# Side-chain replacements in a minibinder against a DUF4440 protein

The target was a DUF4440 domain-containing protein from Deinococcus aquiradiocola, and the binder was a 92-residue minibinder.

Target sequence: MIPTNSAAEQDVRRTVTHLHQAMVDARTDVLEDLLDPGYTLTHLTGEVQPREAWFAAIRSRAFEYHHIREVATAVALEPDVAVVTGRGIVTATIHGMRHPWRLAFVMRFVRTGGRWVAMNAQYSTW

Starting binder sequence: GLSPAEEIYKVMKKAKKKYPDDFQQAVVEVLKFTYKKGYSKKDIKDFFNKYKDNKDLDKSLKKIFKMALRIYIGLGKLDDDDEDLKEFLKNN

This is the structural model for those sequences.
């Protein structure tokens, strides 16, 4: 029995894992379906990157994601809103230098048409 | 007063001392500082030019320096069309 997980919570967790796999696979077409058109990524510096700029960085290989290990996640769930707080090790190459980054994240999701869509993500370190 | 390049360098040295066993956190301190100060591409380029040949850059400090420069390029805060910069990031 999994008393802390609901079907909705499991769906959100699967969405986070799917999003991370799409980053590693550099599948911006998949990310487009998972992210709101107005999605923003707030980098650990505080800089806010629009979705299309982030996609451009992935396509150009300015950001190359090799592996993302989800170390811990917690889900705060409402009927149509979810906030996922997590820690991961993001192994990425940034302009030719590969490094395993310890990143904490907060992702906000909205449920629309039975699907969870990411509205924004905010990154920090752990 | 210190120039932007000198301020960034000072933060880099402090970060290395503060986080001797945490390379990532040392780099993050430098990046957060430059973002908070709102330094321009020119300021970051001046930082590179001023310190690229600095004899006081030991191996670990140079590693922090190079990683910060690569991240600045990846975030569009530094142009990568400078041949000295390309060569510096290619090797030690």
């Amino acid at each position: 029995m999994i008393p802390t997980n609901s079907a909705a919570e499991q769906d959100v967790r699967r969405t986070v894992t799917h999003l991370h796999q799409a980053m590693v696979d550099a599948r911006t077409d998949v990310l487009e379906d998972l992210l709101d058109p107005g999605y923003t990524l707030t980098h650990l510096t505080g800089e806010v990157q629009p979705r299309e700029a982030w996609f451009a960085a992935i396509r150009s290989r300015a950001f190359e994601y090799h592996h993302i290990r989800e170390v811990a996640t917690a889900v705060a769930l409402e009927p149509d809103v979810a906030v996922v707080t997590g820690r991961g090790i993001v192994t990425a190459t940034i302009h030719g230098m590969r490094h395993p980054w310890r990143l904490a994240f907060v992702m906000r999701f909205v449920r629309t048409g039975g699907r969870w869509v990411a509205m924004n993500a905010q990154y920090s370190t752990w | 007063g210190l120039s932007p390049a000198e301020e960034i360098y000072k933060v880099m040295k402090k970060a290395k001392k503060k986080y001797p066993d945490d390379f990532q956190q040392a780099v993050v301190e430098v990046l957060k500082f430059t973002y908070k100060k709102g330094y321009s591409k020119k300021d970051i380029k001046d930082f590179f030019n001023k310190y690229k040949d600095n004899k006081d850059l030991d191996k670990s400090l140079k590693k922090i320096f190079k990683m910060a420069l690569r991240i600045y390029i990846g975030l569009g805060k530094l142009d990568d069309d400078d041949e000295d910069l390309k060569e510096f990031l290619k090797n030690n």

The site took in the target's strand and loop residues from His43 to Glu47 and from Ile94 to Arg102, along with Ala62, Phe63, Thr125 and Trp126. The binder faced it mainly with helices 2 and 4. All structures and effects on binding described here came from a prediction model, and none from laboratory measurement.

## Helix 4 and the face of helix 2

Trial 1 made the replacement M67K in the binder's helix 4, and the modelled interaction got much weaker. Met67 had rested against the target's Met97 and His99, whereas with lysine the binder could not be placed reliably. A charged side chain probably suited this largely nonpolar contact poorly. The starting design remained the running best.

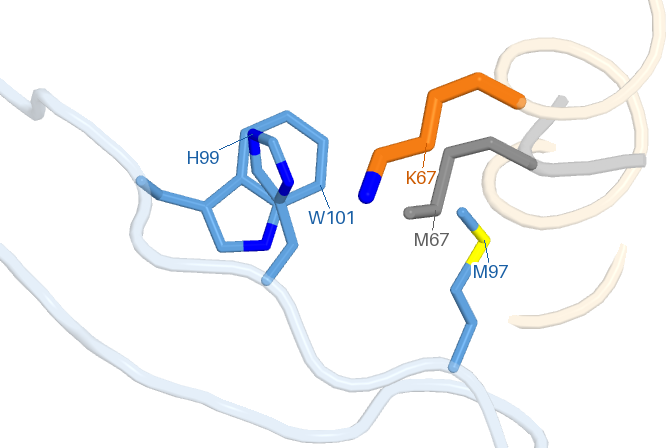
M67K near target Met97, His99 and Trp101, with the old side chain in gray, the new one in orange and target residues in blue. Dashes in these pictures mark polar contacts in a single prediction; the discussion ignores those that don't recur across predictions.

With G74A, also in helix 4, the design in trial 2 was predicted to bind much more tightly. Gly74 had only grazed the target's Phe63 and Ile94, while alanine packed against Phe63. The added methyl group likely filled a small hydrophobic gap, and alanine also favors a helix more than glycine does. This design became the running best.

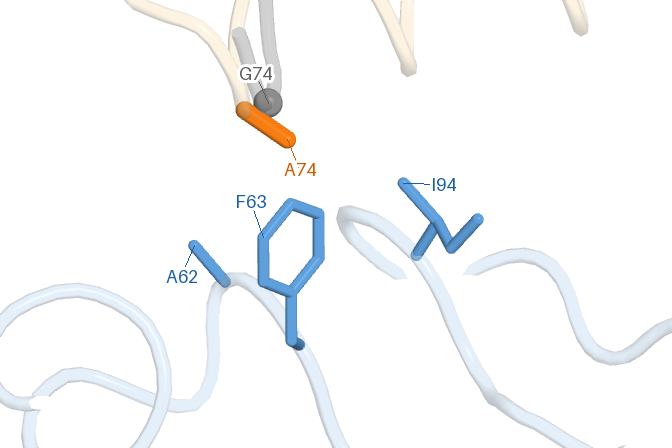
G74A with target Ala62, Phe63 and Ile94.

Trial 3 tested K32L in helix 2 and left the modelled interaction essentially unchanged. Lys32 had lain at the fringe of the target's Leu44 and Thr45. Leucine settled against Thr45, as did binder Leu75, but binder Gln25 lost its hydrogen bond to target Thr125. These changes may have cancelled, and the replacement was not kept.

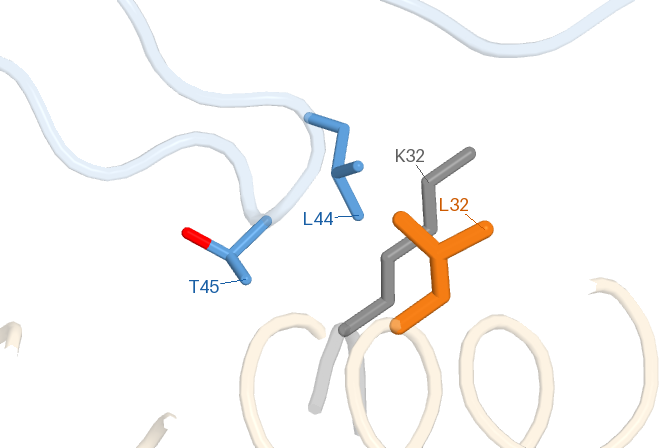
K32L beside target Leu44 and Thr45.

V27A, in trial 4, gave a design expected to be a much weaker binder, and it was dropped. Val27 in helix 2 had only brushed the target's Trp101, and alanine made no lasting contact. Binder Gln24 gained a hydrogen bond to target His99, while binder Ile71 left target Ile94. So little direct contact hardly explained the loss; valine may have helped hold the helices in register.

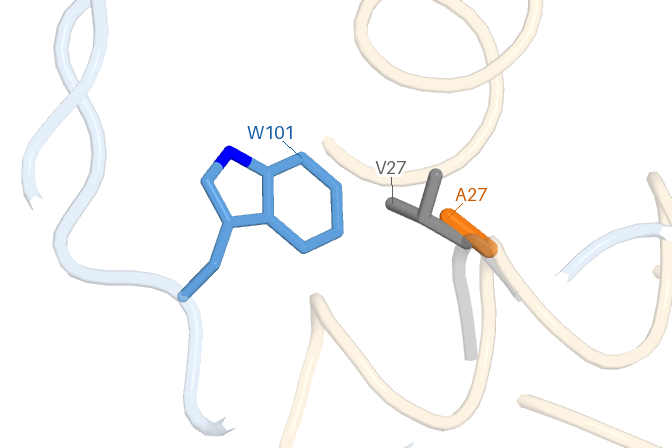
V27A near target Trp101.

In trial 5, Y35H made the modelled interaction stronger and was carried forward. Like the tyrosine before it, this helix 2 histidine lay against the target's Thr45, Gly46 and Glu47 and hydrogen-bonded to the Gly46 backbone. The contacts therefore did not explain the gain, although a smaller, more polar ring may have fitted better beside the glutamate.

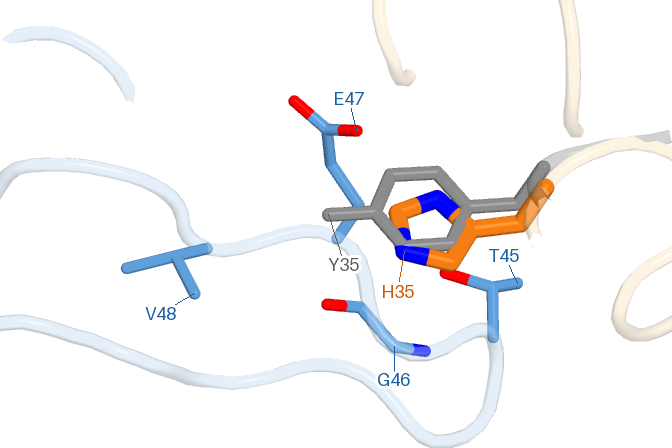
Y35H alongside target Thr45, Gly46, Glu47 and Val48.

## Around the target's His95 to Arg102

Trial 6 introduced Q24P near the start of helix 2, and the design was predicted to bind far more weakly. Gln24 had stretched across the target's Trp101, Arg102 and Thr125, with a hydrogen bond to the Arg102 backbone. Proline reached only His99 and Trp101. Its compact ring was probably too short to cover the same surface, so glutamine stayed.

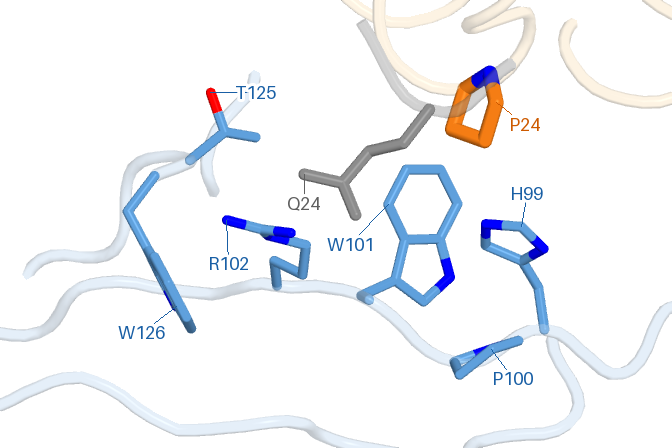
Q24P with target His99 to Arg102, Thr125 and Trp126.

The modelled interaction got weaker with R70T in trial 7. Arg70 in helix 4 had packed against the target's His95 and Met97 and hydrogen-bonded to the His95 backbone. Threonine kept only the Met97 contact, presumably for lack of reach. New packing of binder Lys66 on target Met97, and of binder Leu75 on target Thr45, did not appear to compensate. Arginine was retained.

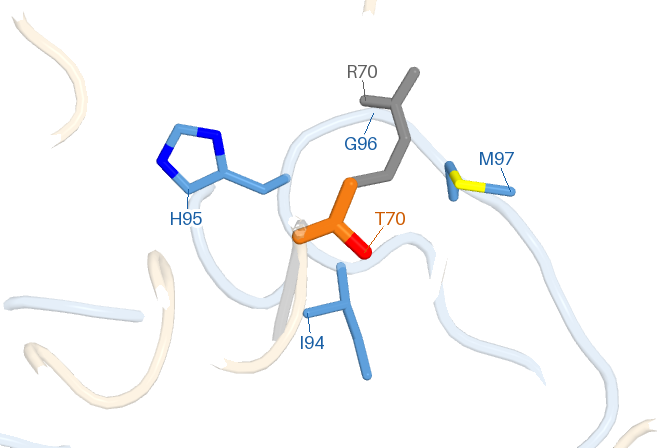
R70T next to target Ile94, His95, Gly96 and Met97.

Trial 8 combined Q24S with R70L, and the result was expected to be a much weaker binder. Ser24 touched the target's Trp101 and hydrogen-bonded to His99, but gave up Arg102 and Thr125. Leu70 preserved the packing on His95 and Met97 without arginine's backbone hydrogen bond. Binder Lys66 gained contact with Met97, and binder Asp80 lost its hydrogen bond to His95. The damage could not be divided between the two replacements, and neither was kept.

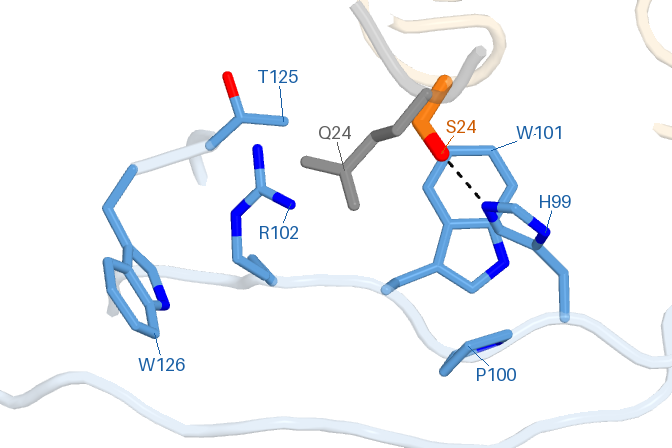
Q24S with target His99 to Arg102, Thr125 and Trp126.

Trial 9 placed L89W in helix 5, and the design was predicted to bind more weakly. Leu89 had skimmed the target's His95; tryptophan found no stable contact, and the hydrogen bond from binder Asp80 to His95 disappeared. The bulky ring may have disturbed this corner of the binder. The running best was unchanged.

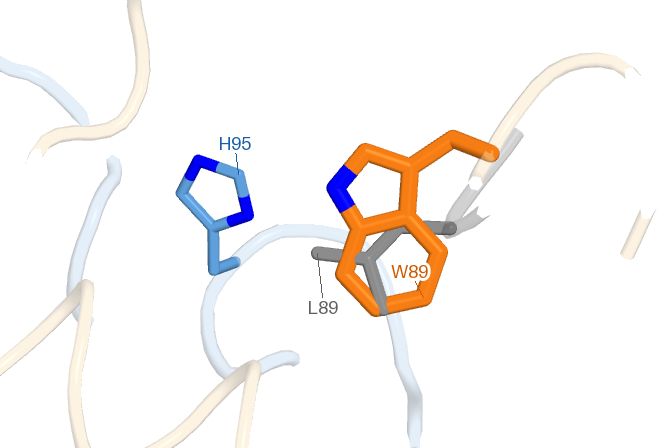
L89W near target His95.

## Along helix 2

Q25E and L31A came together in trial 10, and the modelled interaction got stronger. Glu25 kept glutamine's hydrogen bond to the target's Thr125, and Ala31 met Thr45 as leucine had. Binder Phe23 also gained packing on target Met97. A negative charge near target Arg102 might have helped, or the smaller residue at 31 might have let the helix settle, but neither replacement was tested alone. Both entered the running best.

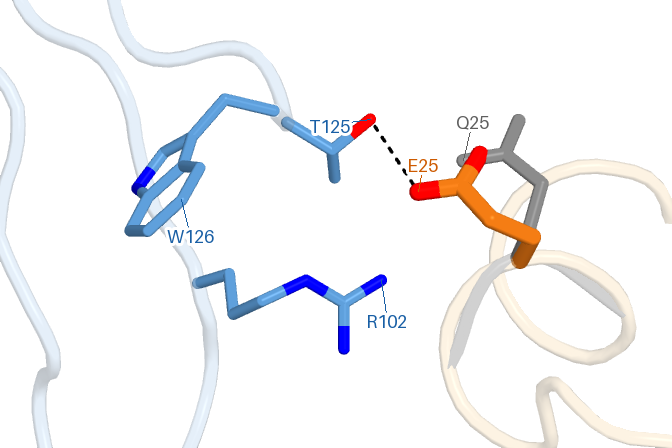
Q25E with target Arg102, Thr125 and Trp126.

After H35K in trial 11, the design was predicted to bind about as tightly as the running best. His35 by then hydrogen-bonded to the target's Glu47 as well as the Gly46 backbone. Lysine lost those bonds but still lay along Thr45, Gly46 and Glu47. The bonds thus seemed dispensable, perhaps because a positive charge near the glutamate made up for them. Histidine was left in place.

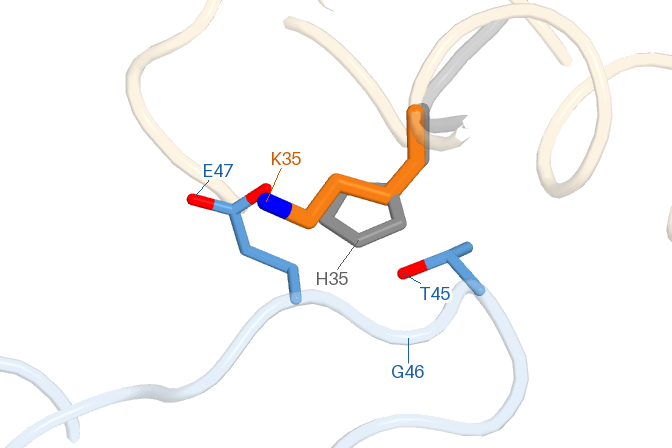
H35K alongside target Thr45, Gly46 and Glu47.

Trial 12, F23L, produced what was expected to be a weaker binder and was set aside. Phe23 had covered the target's Met97 and His99, but leucine held neither. Binder Lys63 and Asn92 also came off Met97, and binder Ile71 off Ile94. The broad aromatic ring probably seated this edge of the interface in a way the smaller leucine could not.

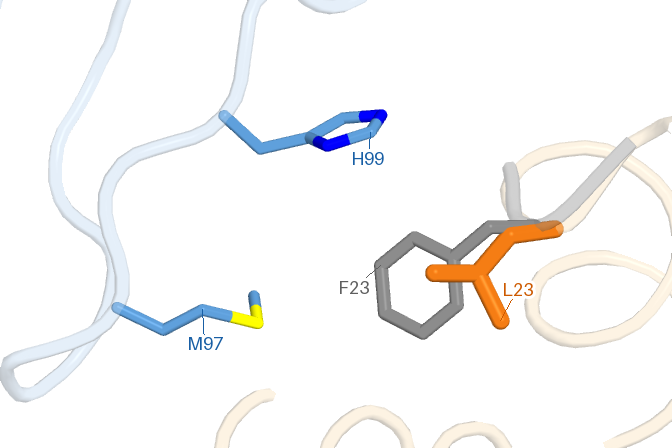
F23L near target Met97 and His99.

## Both flanks of the site

L75F in helix 4 made the modelled interaction weaker in trial 13 and was not adopted. Leu75 had nestled against the target's His43, Thr45 and Glu47, and phenylalanine exchanged Thr45 for Phe63. In helix 2, Phe23 lost target Met97, Val28 lost Thr125, and His35 lost its bond to the Gly46 backbone. The larger ring may have nudged that helix out of position.

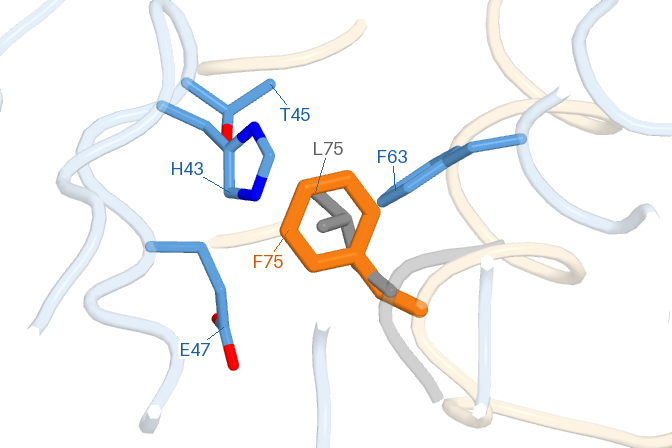
L75F among target His43, Thr45, Glu47 and Phe63.

With M67Y, the design in trial 14 was predicted to bind much more weakly. Met67, by then packed against the target's Met97 and Trp101, gave way to a tyrosine with no persistent target contact. Binder Lys63 and Asn92 lost Met97, and binder Ile71 lost Ile94. Taken with the lysine trial, this suggested a space suited to a flexible, nonpolar chain. Methionine stayed.

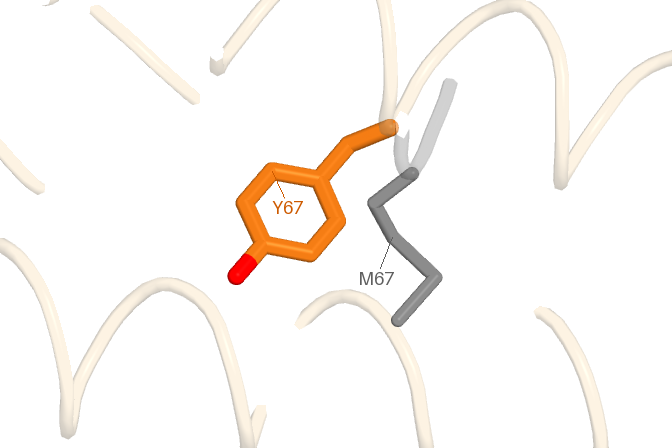
M67Y, with the old binder laid onto the new pose and no target residue close enough to be drawn.

Trial 15 paired D22H with L75A, and the modelled interaction got far weaker. In the loop before helix 2, histidine lost the salt bridge that Asp22 had made with the target's Arg102. Ala75 kept Glu47 but no longer reached His43 or Thr45. Binder Phe23, Glu25 and Ile71 also lost their respective contacts with Met97, Thr125 and Ile94. Either the missing charge or the missing bulk could have been responsible, and both replacements were discarded.

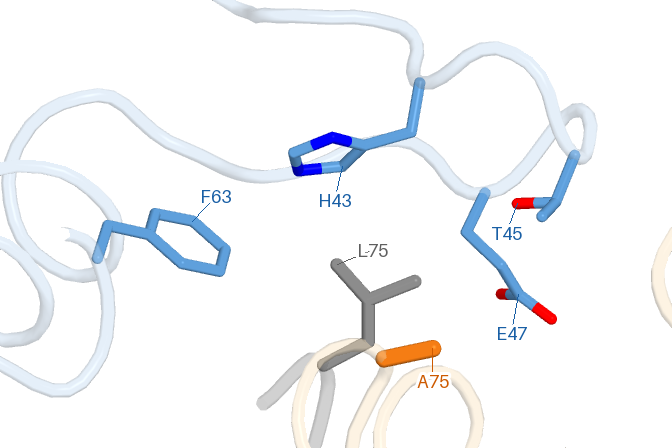
L75A among target His43, Thr45, Glu47 and Phe63.

The design with Q24M, in trial 16, was expected to be about as strong a binder as the running best, which it did not displace. Methionine covered the target's Trp101, Arg102 and Thr125 as glutamine had, without the backbone hydrogen bond. Set beside proline and serine, this suggested that reach and packing mattered more at position 24 than that bond.

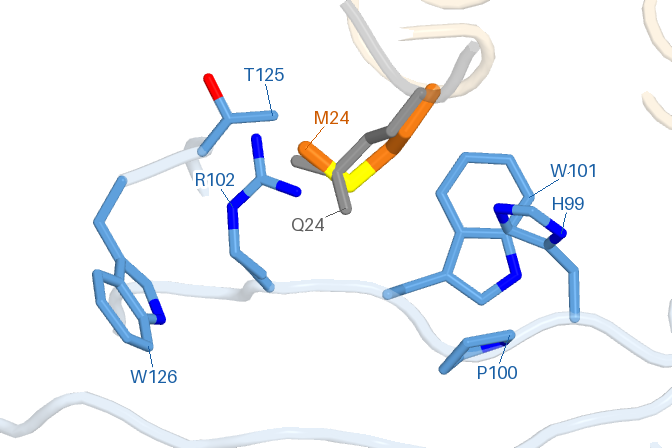
Q24M with target His99 to Arg102, Thr125 and Trp126.

In trial 17, L75K gave a design predicted to bind far more weakly, and it was not kept. Lysine retained leucine's packing on the target's His43, hydrogen-bonded to Thr45 and formed a salt bridge with Glu47. However, binder His35 lost its hydrogen bonds to Gly46 and Glu47, and binder Asn92 left Met97. The new polar contacts probably did not repay the cost of burying a charge and displacing those of His35.

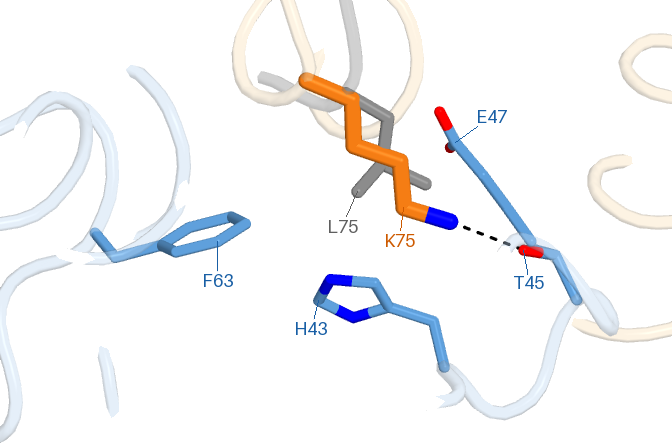
L75K among target His43, Thr45, Glu47 and Phe63.

## The interface as a whole

The overall best design came from trial 10 and carried Q25E, L31A, Y35H and G74A. It was predicted to bind much more tightly than the starting design, with a confidently modelled interface.

Final binder sequence: GLSPAEEIYKVMKKAKKKYPDDFQEAVVEVAKFTHKKGYSKKDIKDFFNKYKDNKDLDKSLKKIFKMALRIYIALGKLDDDDEDLKEFLKNN

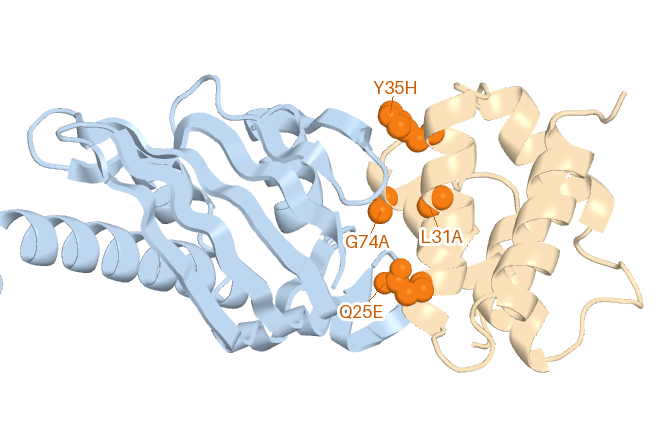
The whole final complex, with the target in pale blue, the binder in pale orange and side chains that differ from the start as orange spheres.

The predictions favored closely fitted nonpolar side chains on the binder: alanine at 74 against the target's Phe63, leucine at 75 against His43 and Thr45, methionine at 67 against Met97 and Trp101, and an aromatic ring at 23 over Met97 and His99. Valine at 27 was also preferred to alanine, despite little direct contact.

Elsewhere they favored reach, with glutamine or methionine at 24 spanning the target's Trp101, Arg102 and Thr125, and arginine at 70 extending to the His95 backbone. Histidine or lysine suited position 35 beside target Glu47, while position 32 accepted lysine or leucine. Glu25 and Ala31 were supported only as a pair, and the case for Asp22 opposite target Arg102 rested on a double replacement.

The predictions argued against lysine at 67 or 75, even where it made a salt bridge, against larger aromatic rings at 67, 75 and 89, and against shorter side chains at 23, 24, 27 and 70.